# Minibinder design review: a bacterial DUF4375 domain-containing protein

Target sequence: MKSSSYEQRKTALIEEITAAFDGVSRQEGVTLHEATVIDNYGSLEERALARTQDTEDKWQNVPDRDIRFTNAVLSFLDPKGFHYYIPAYVVWYLRNIDNEDPEFWSNTFSSVIFHLSAGVHDDVGEYYLSKFKLFTLEQAKAIAHFLVFEAEREDAAQIAYKQQWRKSMSKEGFSPEELDDAWPEGEKFRIERGLPENDARRALERYWGQFL

Starting binder, 75 residues: MRLRELFELSNKVKRNPGLDKEKLEELEEELEEIVEEIEEHLEKDDLSEGAKLVARELIRRSRNVFKELFRRFKR

Predicted structure:
């Protein structure tokens, strides 16, 4: 159950993101439908046709349906395309992450977080830093504030996940003592492999926190 | 490539802490089928450097999540 202050934080974040990214233009950047063709190994001709489907003049008008069903698009955008679309995806995230309809679920939720937090690993860090360089200070502050909100959500979700995991493993015959031993080893493994349980918090520690 | 499906599989595992070992094994088989197809396309080198980096990172993360979960069954 979500409090009214929680809902007010989401509204304030939407307003902050919208103001910070107002006027950002796609220009020659890769478009949403063009990116899906790239993902599907389409020809240059197929890309050009797909591009004509992206007719909106402002990122605020990107259709929600397109965002909901295009979880891989952020992977195939160039820096200018990413700068234009990321506010659309973050605003969509904030409006929809708490949707109670079990049939609504979208893989785009994890894609948004992945593409803002992937810079925490050396192998992909330089790539994502090059995408982030177009952001103004105001835009970077807005993203950092979003990630603070998300880090708190991820902390709460991890508590619930651990409780459900313990129940399930108990049904598989593991004792409480075995579970108390196993959980810290799993956490150690995740840390050693760069799989922190809170991607947003790690992203703040490695990059976005400097704008707070 | 099948990045959409890789995100879907990863999310299924993350959202369902109640998956038993048999179901995890089934999902891991599905993961490796997706990864094999992605790796074939990575070898063809028609993708942007960014797309290749994202694909490799997602594959790495997904495999390590399964390794972590299976370690918890080893007792």
């Amino acid at each position: 159950m979500k409090s009214s202050s929680y809902e007010q934080r989401k509204t304030a974040l939407i307003e902050e993101i919208t103001a910070a990214f107002d006027g950002v233009s796609r220009q020659e950047g890769v478009t949403l439908h063009e990116a899906t063709v790239i993902d599907n190994y389409g020809s240059l001709e197929e890309r050009a046709l797909a591009r004509t489907q992206d007719t909106e003049d402002k990122w605020q008008n990107v259709p929600d349906r397109d965002i909901r069903f295009t979880n891989a698009v952020l992977s195939f955008l160039d820096p200018k395309g990413f700068h234009y679309y990321i506010p659309a995806y973050v605003v969509w995230y904030l409006r929809n992450i708490d949707n109670e309809d079990p049939e609504f679920w979208s893989n785009t939720f994890s894609s948004v977080i992945f593409h803002l937090s992937a810079g925490v690993h050396d192998d992909v860090g330089e790539y994502y830093l090059s995408k982030f360089k177009l952001f103004t200070l105001e835009q970077a502050k807005a993203i950092a504030h979003f990630l603070v909100f998300e880090a708190e959500r991820e902390d709460a979700a991890q508590i619930a996940y651990k409780q459900q995991w313990r129940k399930s493993m108990s049904k598989e015959g593991f004792s409480p003592e075995e579970l108390d031993d196993a959980w810290p080893e799993g956490e150690k493994f995740r840390i050693e492999r760069g799989l922190p349980e809170n991607d947003a918090r790690r992203a703040l520690e490695r990059y976005w926190g400097q704008f707070l | 490539m099948r990045l959409r499906e890789l995100f879907e599989l990863s999310n299924k595992v993350k959202r369902n802490p109640g998956l038993d070992k048999e179901k995890l094994e089934e999902l891991e088989e599905e993961l490796e089928e997706i990864v094999e197809e992605i790796e074939e396309h990575l070898e063809k080198d028609d993708l942007s450097e960014g797309a290749k980096l994202v694909a490799r990172e997602l594959i790495r993360r997904s495999r390590n999540v399964f390794k972590e979960l299976f370690r918890r069954f080893k007792r």

The site spans several target helices and loops. The binder's first and third helices meet target F76 and F114, while its loops and C-terminal end reach target Y161, W165 and F174. All structures and outcomes here are model predictions, not experimental results.

## L to V at position 3, L to F at position 58

Start with L to V at position 3 and L to F at position 58: together they hurt predicted binding. Binder L3 rests on target F76, and binder L58 on target F114. The variant has no reliable pose, though shortening one side chain and enlarging the other may spoil the fit against these rings.

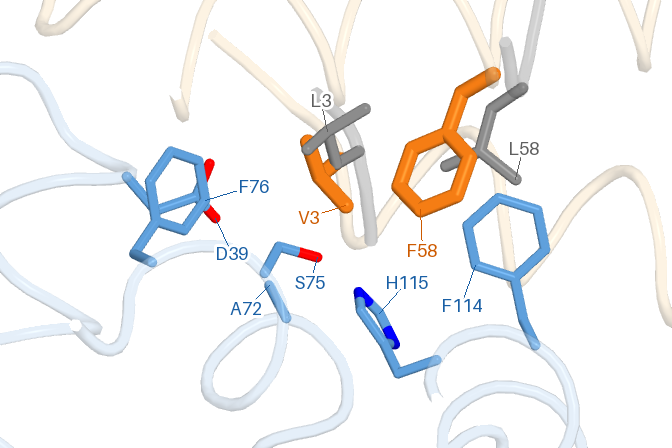
L to V at position 3 and L to F at position 58 near target F76 and F114, with old side chains gray, new ones orange and target residues blue. Dashes in these pictures mark polar contacts in a single prediction; only those that persist from model to model count as bonds in the text.

## F to V at position 7, V to L at position 54

Where F to V at position 7 and V to L at position 54 are made, predicted affinity falls sharply. Both original residues touch target F114, with binder F7 also meeting target S111 and binder V54 meeting target Y127 and Y128. No dependable pose emerges; lost aromatic surface and crowding are both plausible causes.

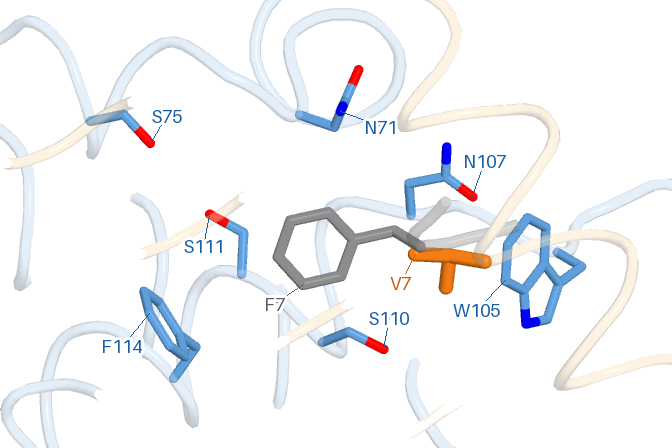
F to V at position 7, with target S111 and F114.

## E to K at position 68, F to V at position 73

E to K at position 68 with F to V at position 73 is a loss for predicted binding. Binder K68 gives up glutamate's salt bridge to target R190 and lies against target L195. Binder V73 loses phenylalanine's contacts with target M169 and F174. The pose also shifts, pulling binder P17 off target Q164 and W165.

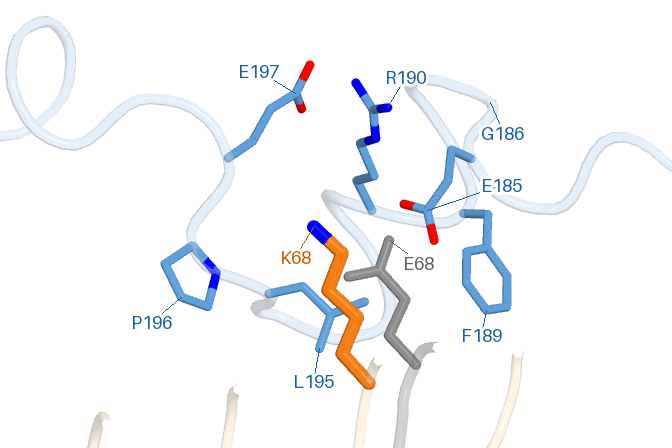
E to K at position 68, with target R190 and L195.

## P to L at position 17, E to D at position 68

For the variant with P to L at position 17 and E to D at position 68, the interface is predicted to bind worse. The binder's loop proline sits against target Y161, Q164 and W165. Leucine may loosen that loop, and aspartate may fall short of target R190, but the pose is too uncertain to tell.

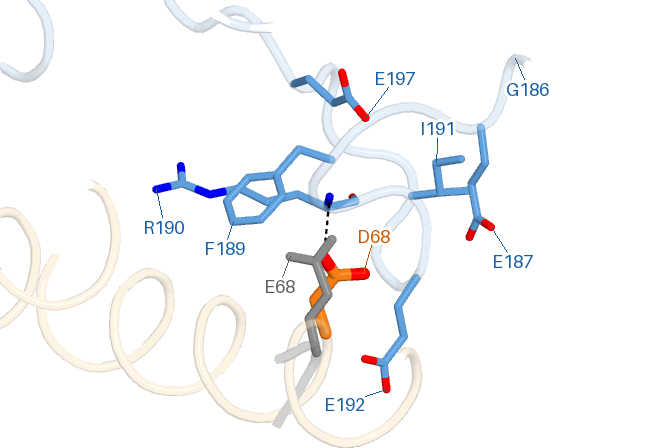
E to D at position 68, with target F189 and R190.

## E to K at position 68, R to Q at position 72

Relative to the running best, E to K at position 68 with R to Q at position 72 weakens the predicted interaction. Binder K68 pairs with target E197 but approaches the like-charged target R202. Binder Q72 loses arginine's packing on target W165 and W183, and binder P17 also leaves that W165. These losses may outweigh the new salt bridge.

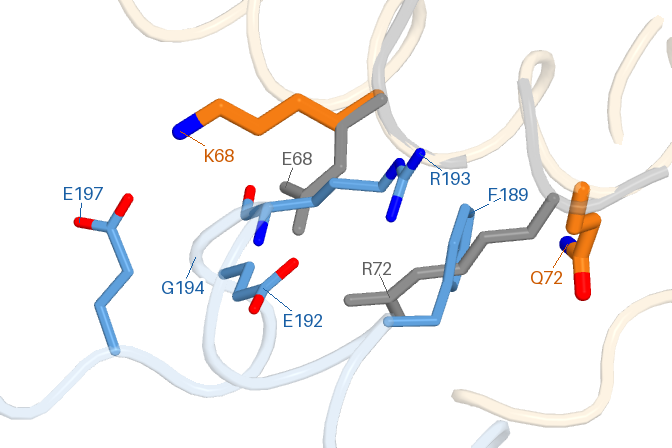
E to K at position 68 and R to Q at position 72, with target R193 and E197 and the old binder laid onto the new pose.

## P to S at position 17, A to M at position 51

Consider P to S at position 17 and A to M at position 51: they badly hurt predicted binding. Serine lacks the ring that meets target Y161 and W165, while methionine adds bulk where the binder's third helix touches target F76. With no trustworthy pose, either could be responsible.

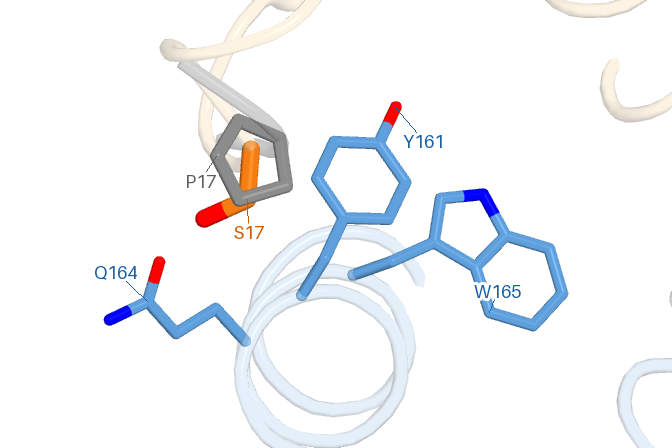
P to S at position 17, laid onto the earlier design's pose, with target Y161, Q164 and W165.

## K to Y at position 14, A to Y at position 51

Where K to Y at position 14 and A to Y at position 51 are made, predicted affinity slips. Binder K14 only grazes target Y161, whereas binder A51 sits against target F76. A tyrosine may not fit in alanine's space, though the pose is unresolved.

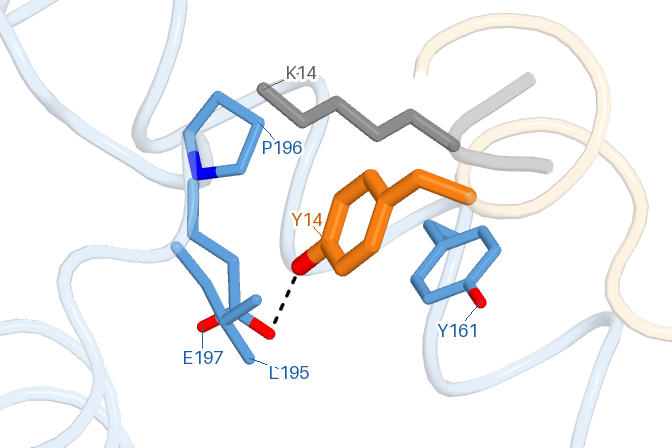
K to Y at position 14, with target Y161.

## E to K at position 68, K to P at position 74

E to K at position 68 with K to P at position 74 is a large gain for predicted binding. Binder K68 trades target R190 for a salt bridge with target E197. Binder P74 settles against target F174, E178 and A182, where lysine had no stable contact, and binder R72 gains a backbone hydrogen bond to target W165.

K68 also appears in two losing variants, so the difference plausibly comes from the proline's packing and rigidity, from keeping binder R72 and F73, or both. Both substitutions enter the running best.

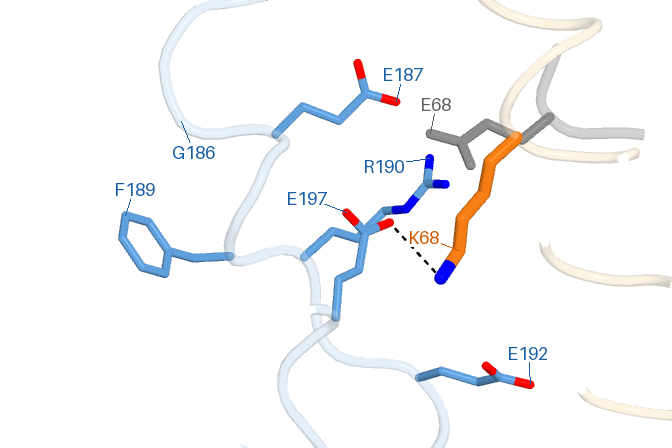
E to K at position 68, with target R190 and E197.

## E to R at position 8, V to Y at position 13

For the variant with E to R at position 8 and V to Y at position 13, the interface is predicted to bind worse. Binder R8 still touches target N107, while binder Y13 loses valine's faint contact with target Y161. Binder H41 loses its hydrogen bond to target Y41, but salt bridges form elsewhere, so the contacts give no clear explanation.

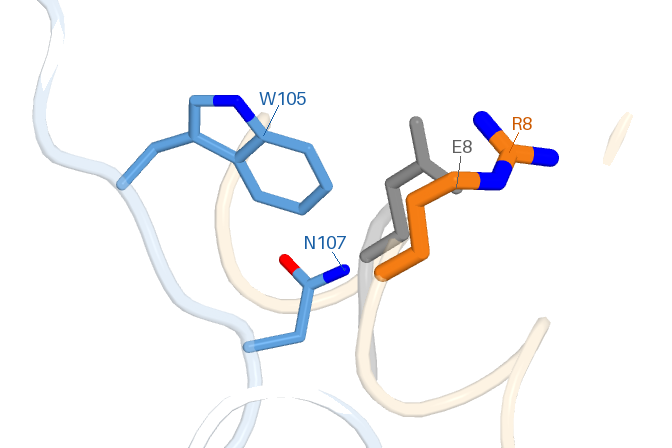
E to R at position 8, with target W105 and N107.

## H to Y at position 41, E to L at position 57

Relative to the running best, H to Y at position 41 with E to L at position 57 makes the predicted interaction much weaker. The binder's new tyrosine keeps histidine's packing on target Y41 but not its hydrogen bond. Binder L57 still meets target F114 and V124, and removes a like-charge approach to target D122. Lost polar bonding, including that of binder R72 to target W165, may contribute.

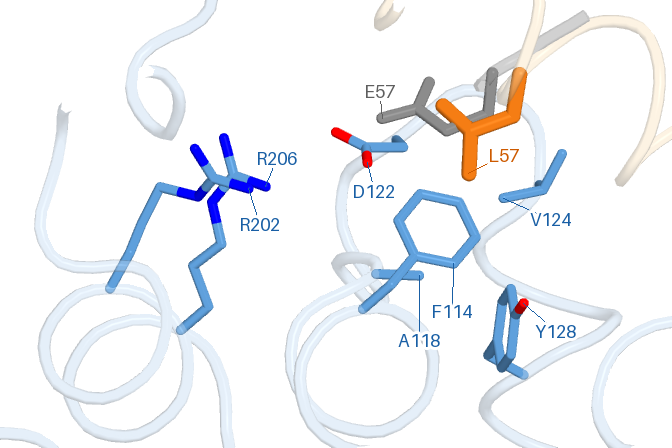
E to L at position 57, with target F114, D122 and V124.

## N to M at position 16, R to N at position 71

Take N to M at position 16 and R to N at position 71: they greatly hurt predicted binding. The original residues only brush target Y161 and A182, respectively; methionine loses its contact and the new asparagine stays peripheral. However, neighboring binder P17 loses target Y161, Q164 and W165, which suggests a displaced loop.

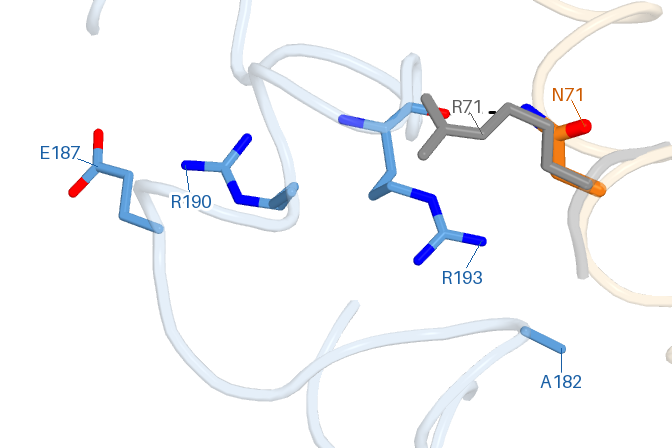
R to N at position 71, with target A182 and R193.

## R to S at position 4, L to I at position 19

Where R to S at position 4 and L to I at position 19 are made, predicted affinity climbs. Binder S4 only skims target N71, on which arginine packed, and binder I19 grazes target M169 as leucine did. The benefit may be indirect: binder M1 now rests on target Y41 and binder R60 pairs with target D123, although two hydrogen bonds elsewhere disappear. Both substitutions are carried forward.

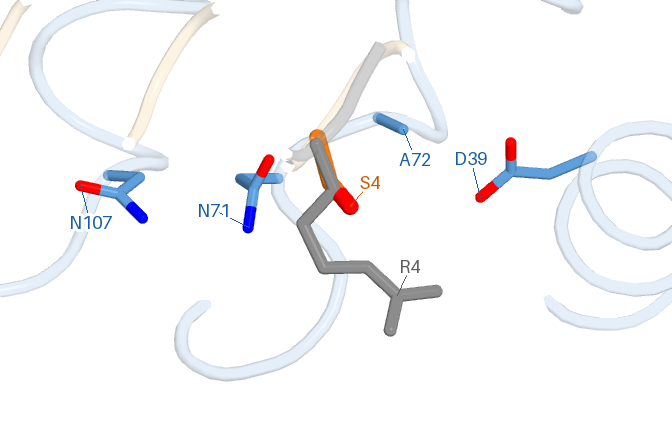
R to S at position 4, with target D39, N71, A72 and N107.

## G to N at position 18, R to P at position 61

G to N at position 18 with R to P at position 61 is a large loss for predicted binding. Binder R61 packs against target F114 and A118, hydrogen-bonds to target S117 and pairs with target D122. Proline loses all of these and probably distorts the third helix. Binder N18 loses only glycine's light touch on target S168, though it may also strain the loop.

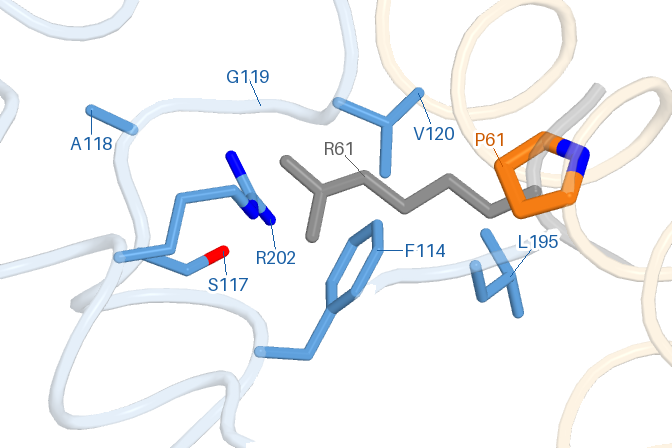
R to P at position 61, with target F114, S117 and A118.

## E to D at position 8, R to K at position 71

For the variant with E to D at position 8 and R to K at position 71, the interface is predicted to bind about the same. Either acid at binder position 8 just reaches target N107. Binder K71 sheds both packing and charge repulsion with target R193, which may cancel out. Neither substitution is kept.

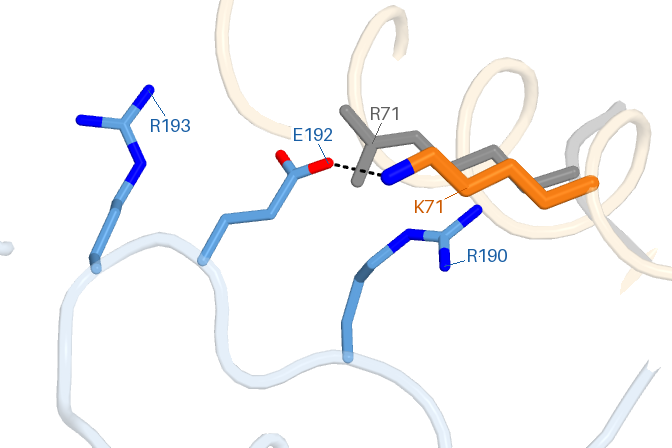
R to K at position 71, with target E192 and R193.

## H to R at position 41, N to Y at position 64

Relative to the running best, H to R at position 41 with N to Y at position 64 strengthens the predicted interaction. Binder R41 keeps the packing on target Y41 and adds a hydrogen bond to the target I38 backbone, despite nearby target R47. Binder Y64 reaches target I191, where asparagine had no lasting contact. Binder R2 also engages target D39 and N40 as binder M1 loses contacts. Either substitution could drive the gain, and both are kept.

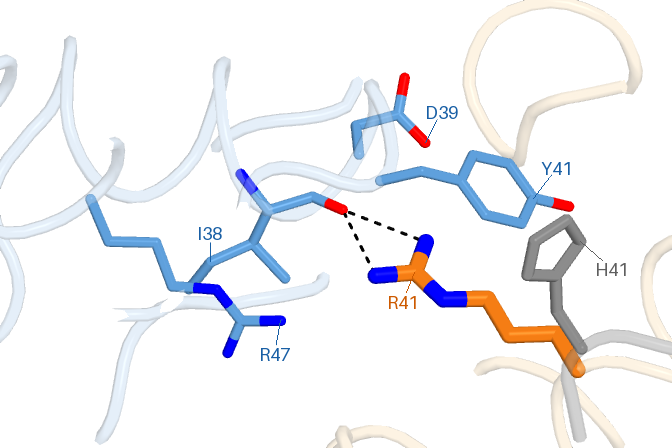
H to R at position 41, with target I38, Y41 and R47.

## A to E at position 51, R to K at position 71

Consider A to E at position 51 and R to K at position 71: they severely hurt predicted binding. Binder E51 still touches target F76, binder K71 now meets target F189, and the binder's N-terminus loses contacts with target D39, N40 and Y41. K71 was tolerated in an earlier variant, so a larger, charged group against F76 is the likelier cause.

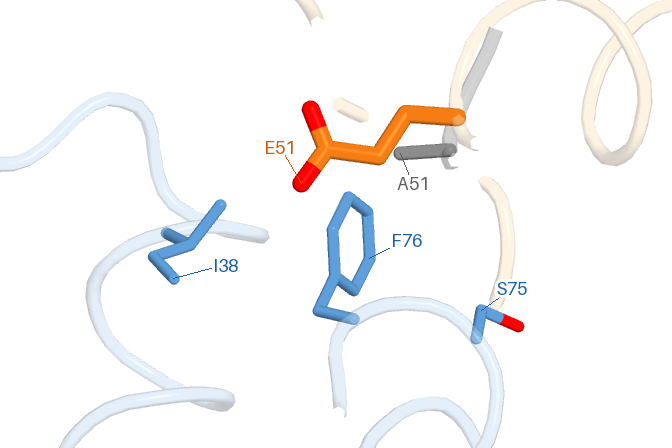
A to E at position 51, with target I38, S75 and F76.

## A to L at position 51, R to Y at position 75

Where A to L at position 51 and R to Y at position 75 are made, predicted affinity slips. The new residues keep their respective partners, target F76 and F174, but binder M1 replaces binder R2 at target D39. Leucine is nonpolar, so size may be the shared problem at position 51.

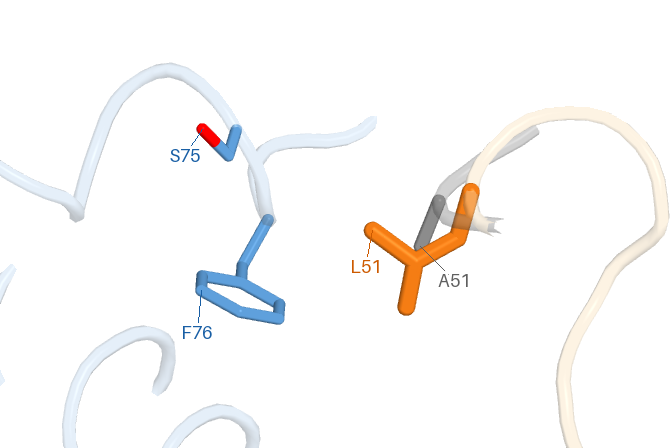
A to L at position 51, with target S75 and F76.

## P to H at position 17, F to M at position 73

P to H at position 17 with F to M at position 73 is a large loss for predicted binding. Binder H17 keeps target Y161 and Q164 but loses W165, and binder M73 loses phenylalanine's contact with target M169. Both original rings seem to fit this patch better than their replacements.

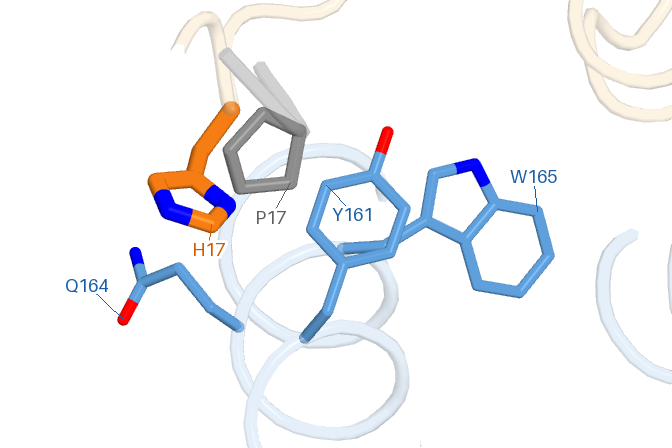
P to H at position 17, with target Y161, Q164 and W165.

## The overall best design

The best design carries R to S at position 4, L to I at position 19, H to R at position 41, N to Y at position 64, E to K at position 68 and K to P at position 74. It is predicted to bind far better than the start, with a confidently modelled interface.

Final sequence: MRLSELFELSNKVKRNPGIDKEKLEELEEELEEIVEEIEERLEKDDLSEGAKLVARELIRRSRYVFKKLFRRFPR

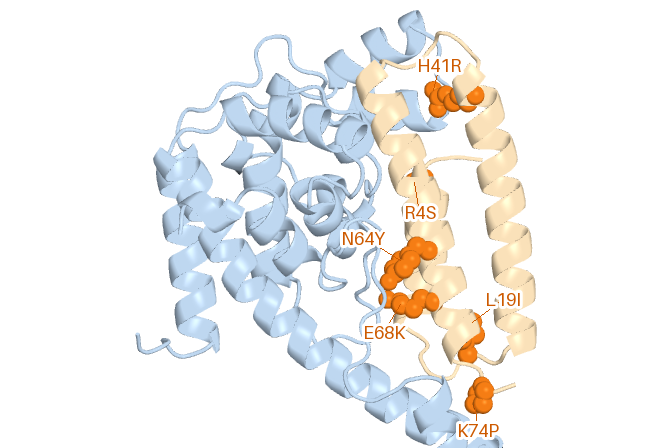
The whole final complex, with the target pale blue, the binder pale orange and side chains that differ from the start as orange spheres.

## What this target wants

Substitutions come in pairs, so preferences at single positions are inferences. Around target F76, F114 and Y127, the predictions favor closely fitted nonpolar side chains: binder L3, F7, A51, V54 and L58. Position 51 seems to need a small one, since every variant enlarging it fares worse.

Along target Y161 to W183, they favor rings at binder P17, F73 and P74, with the long R72 side chain against the two tryptophans. Binder Y64 adds an aromatic contact with target I191.

The favored polar contacts are binder S4 to target D39, binder N11 to target N107 and S110, binder R41 to the target I38 backbone, and binder E57 to target H121. Binder R60, R61 and K68 supply positive charges for target D123, D199 and E197, respectively.

The predictions argue against bulk or charge at binder position 51, proline within the third helix at position 61, replacing R72 or F73, and anything that moves P17 off its aromatic patch.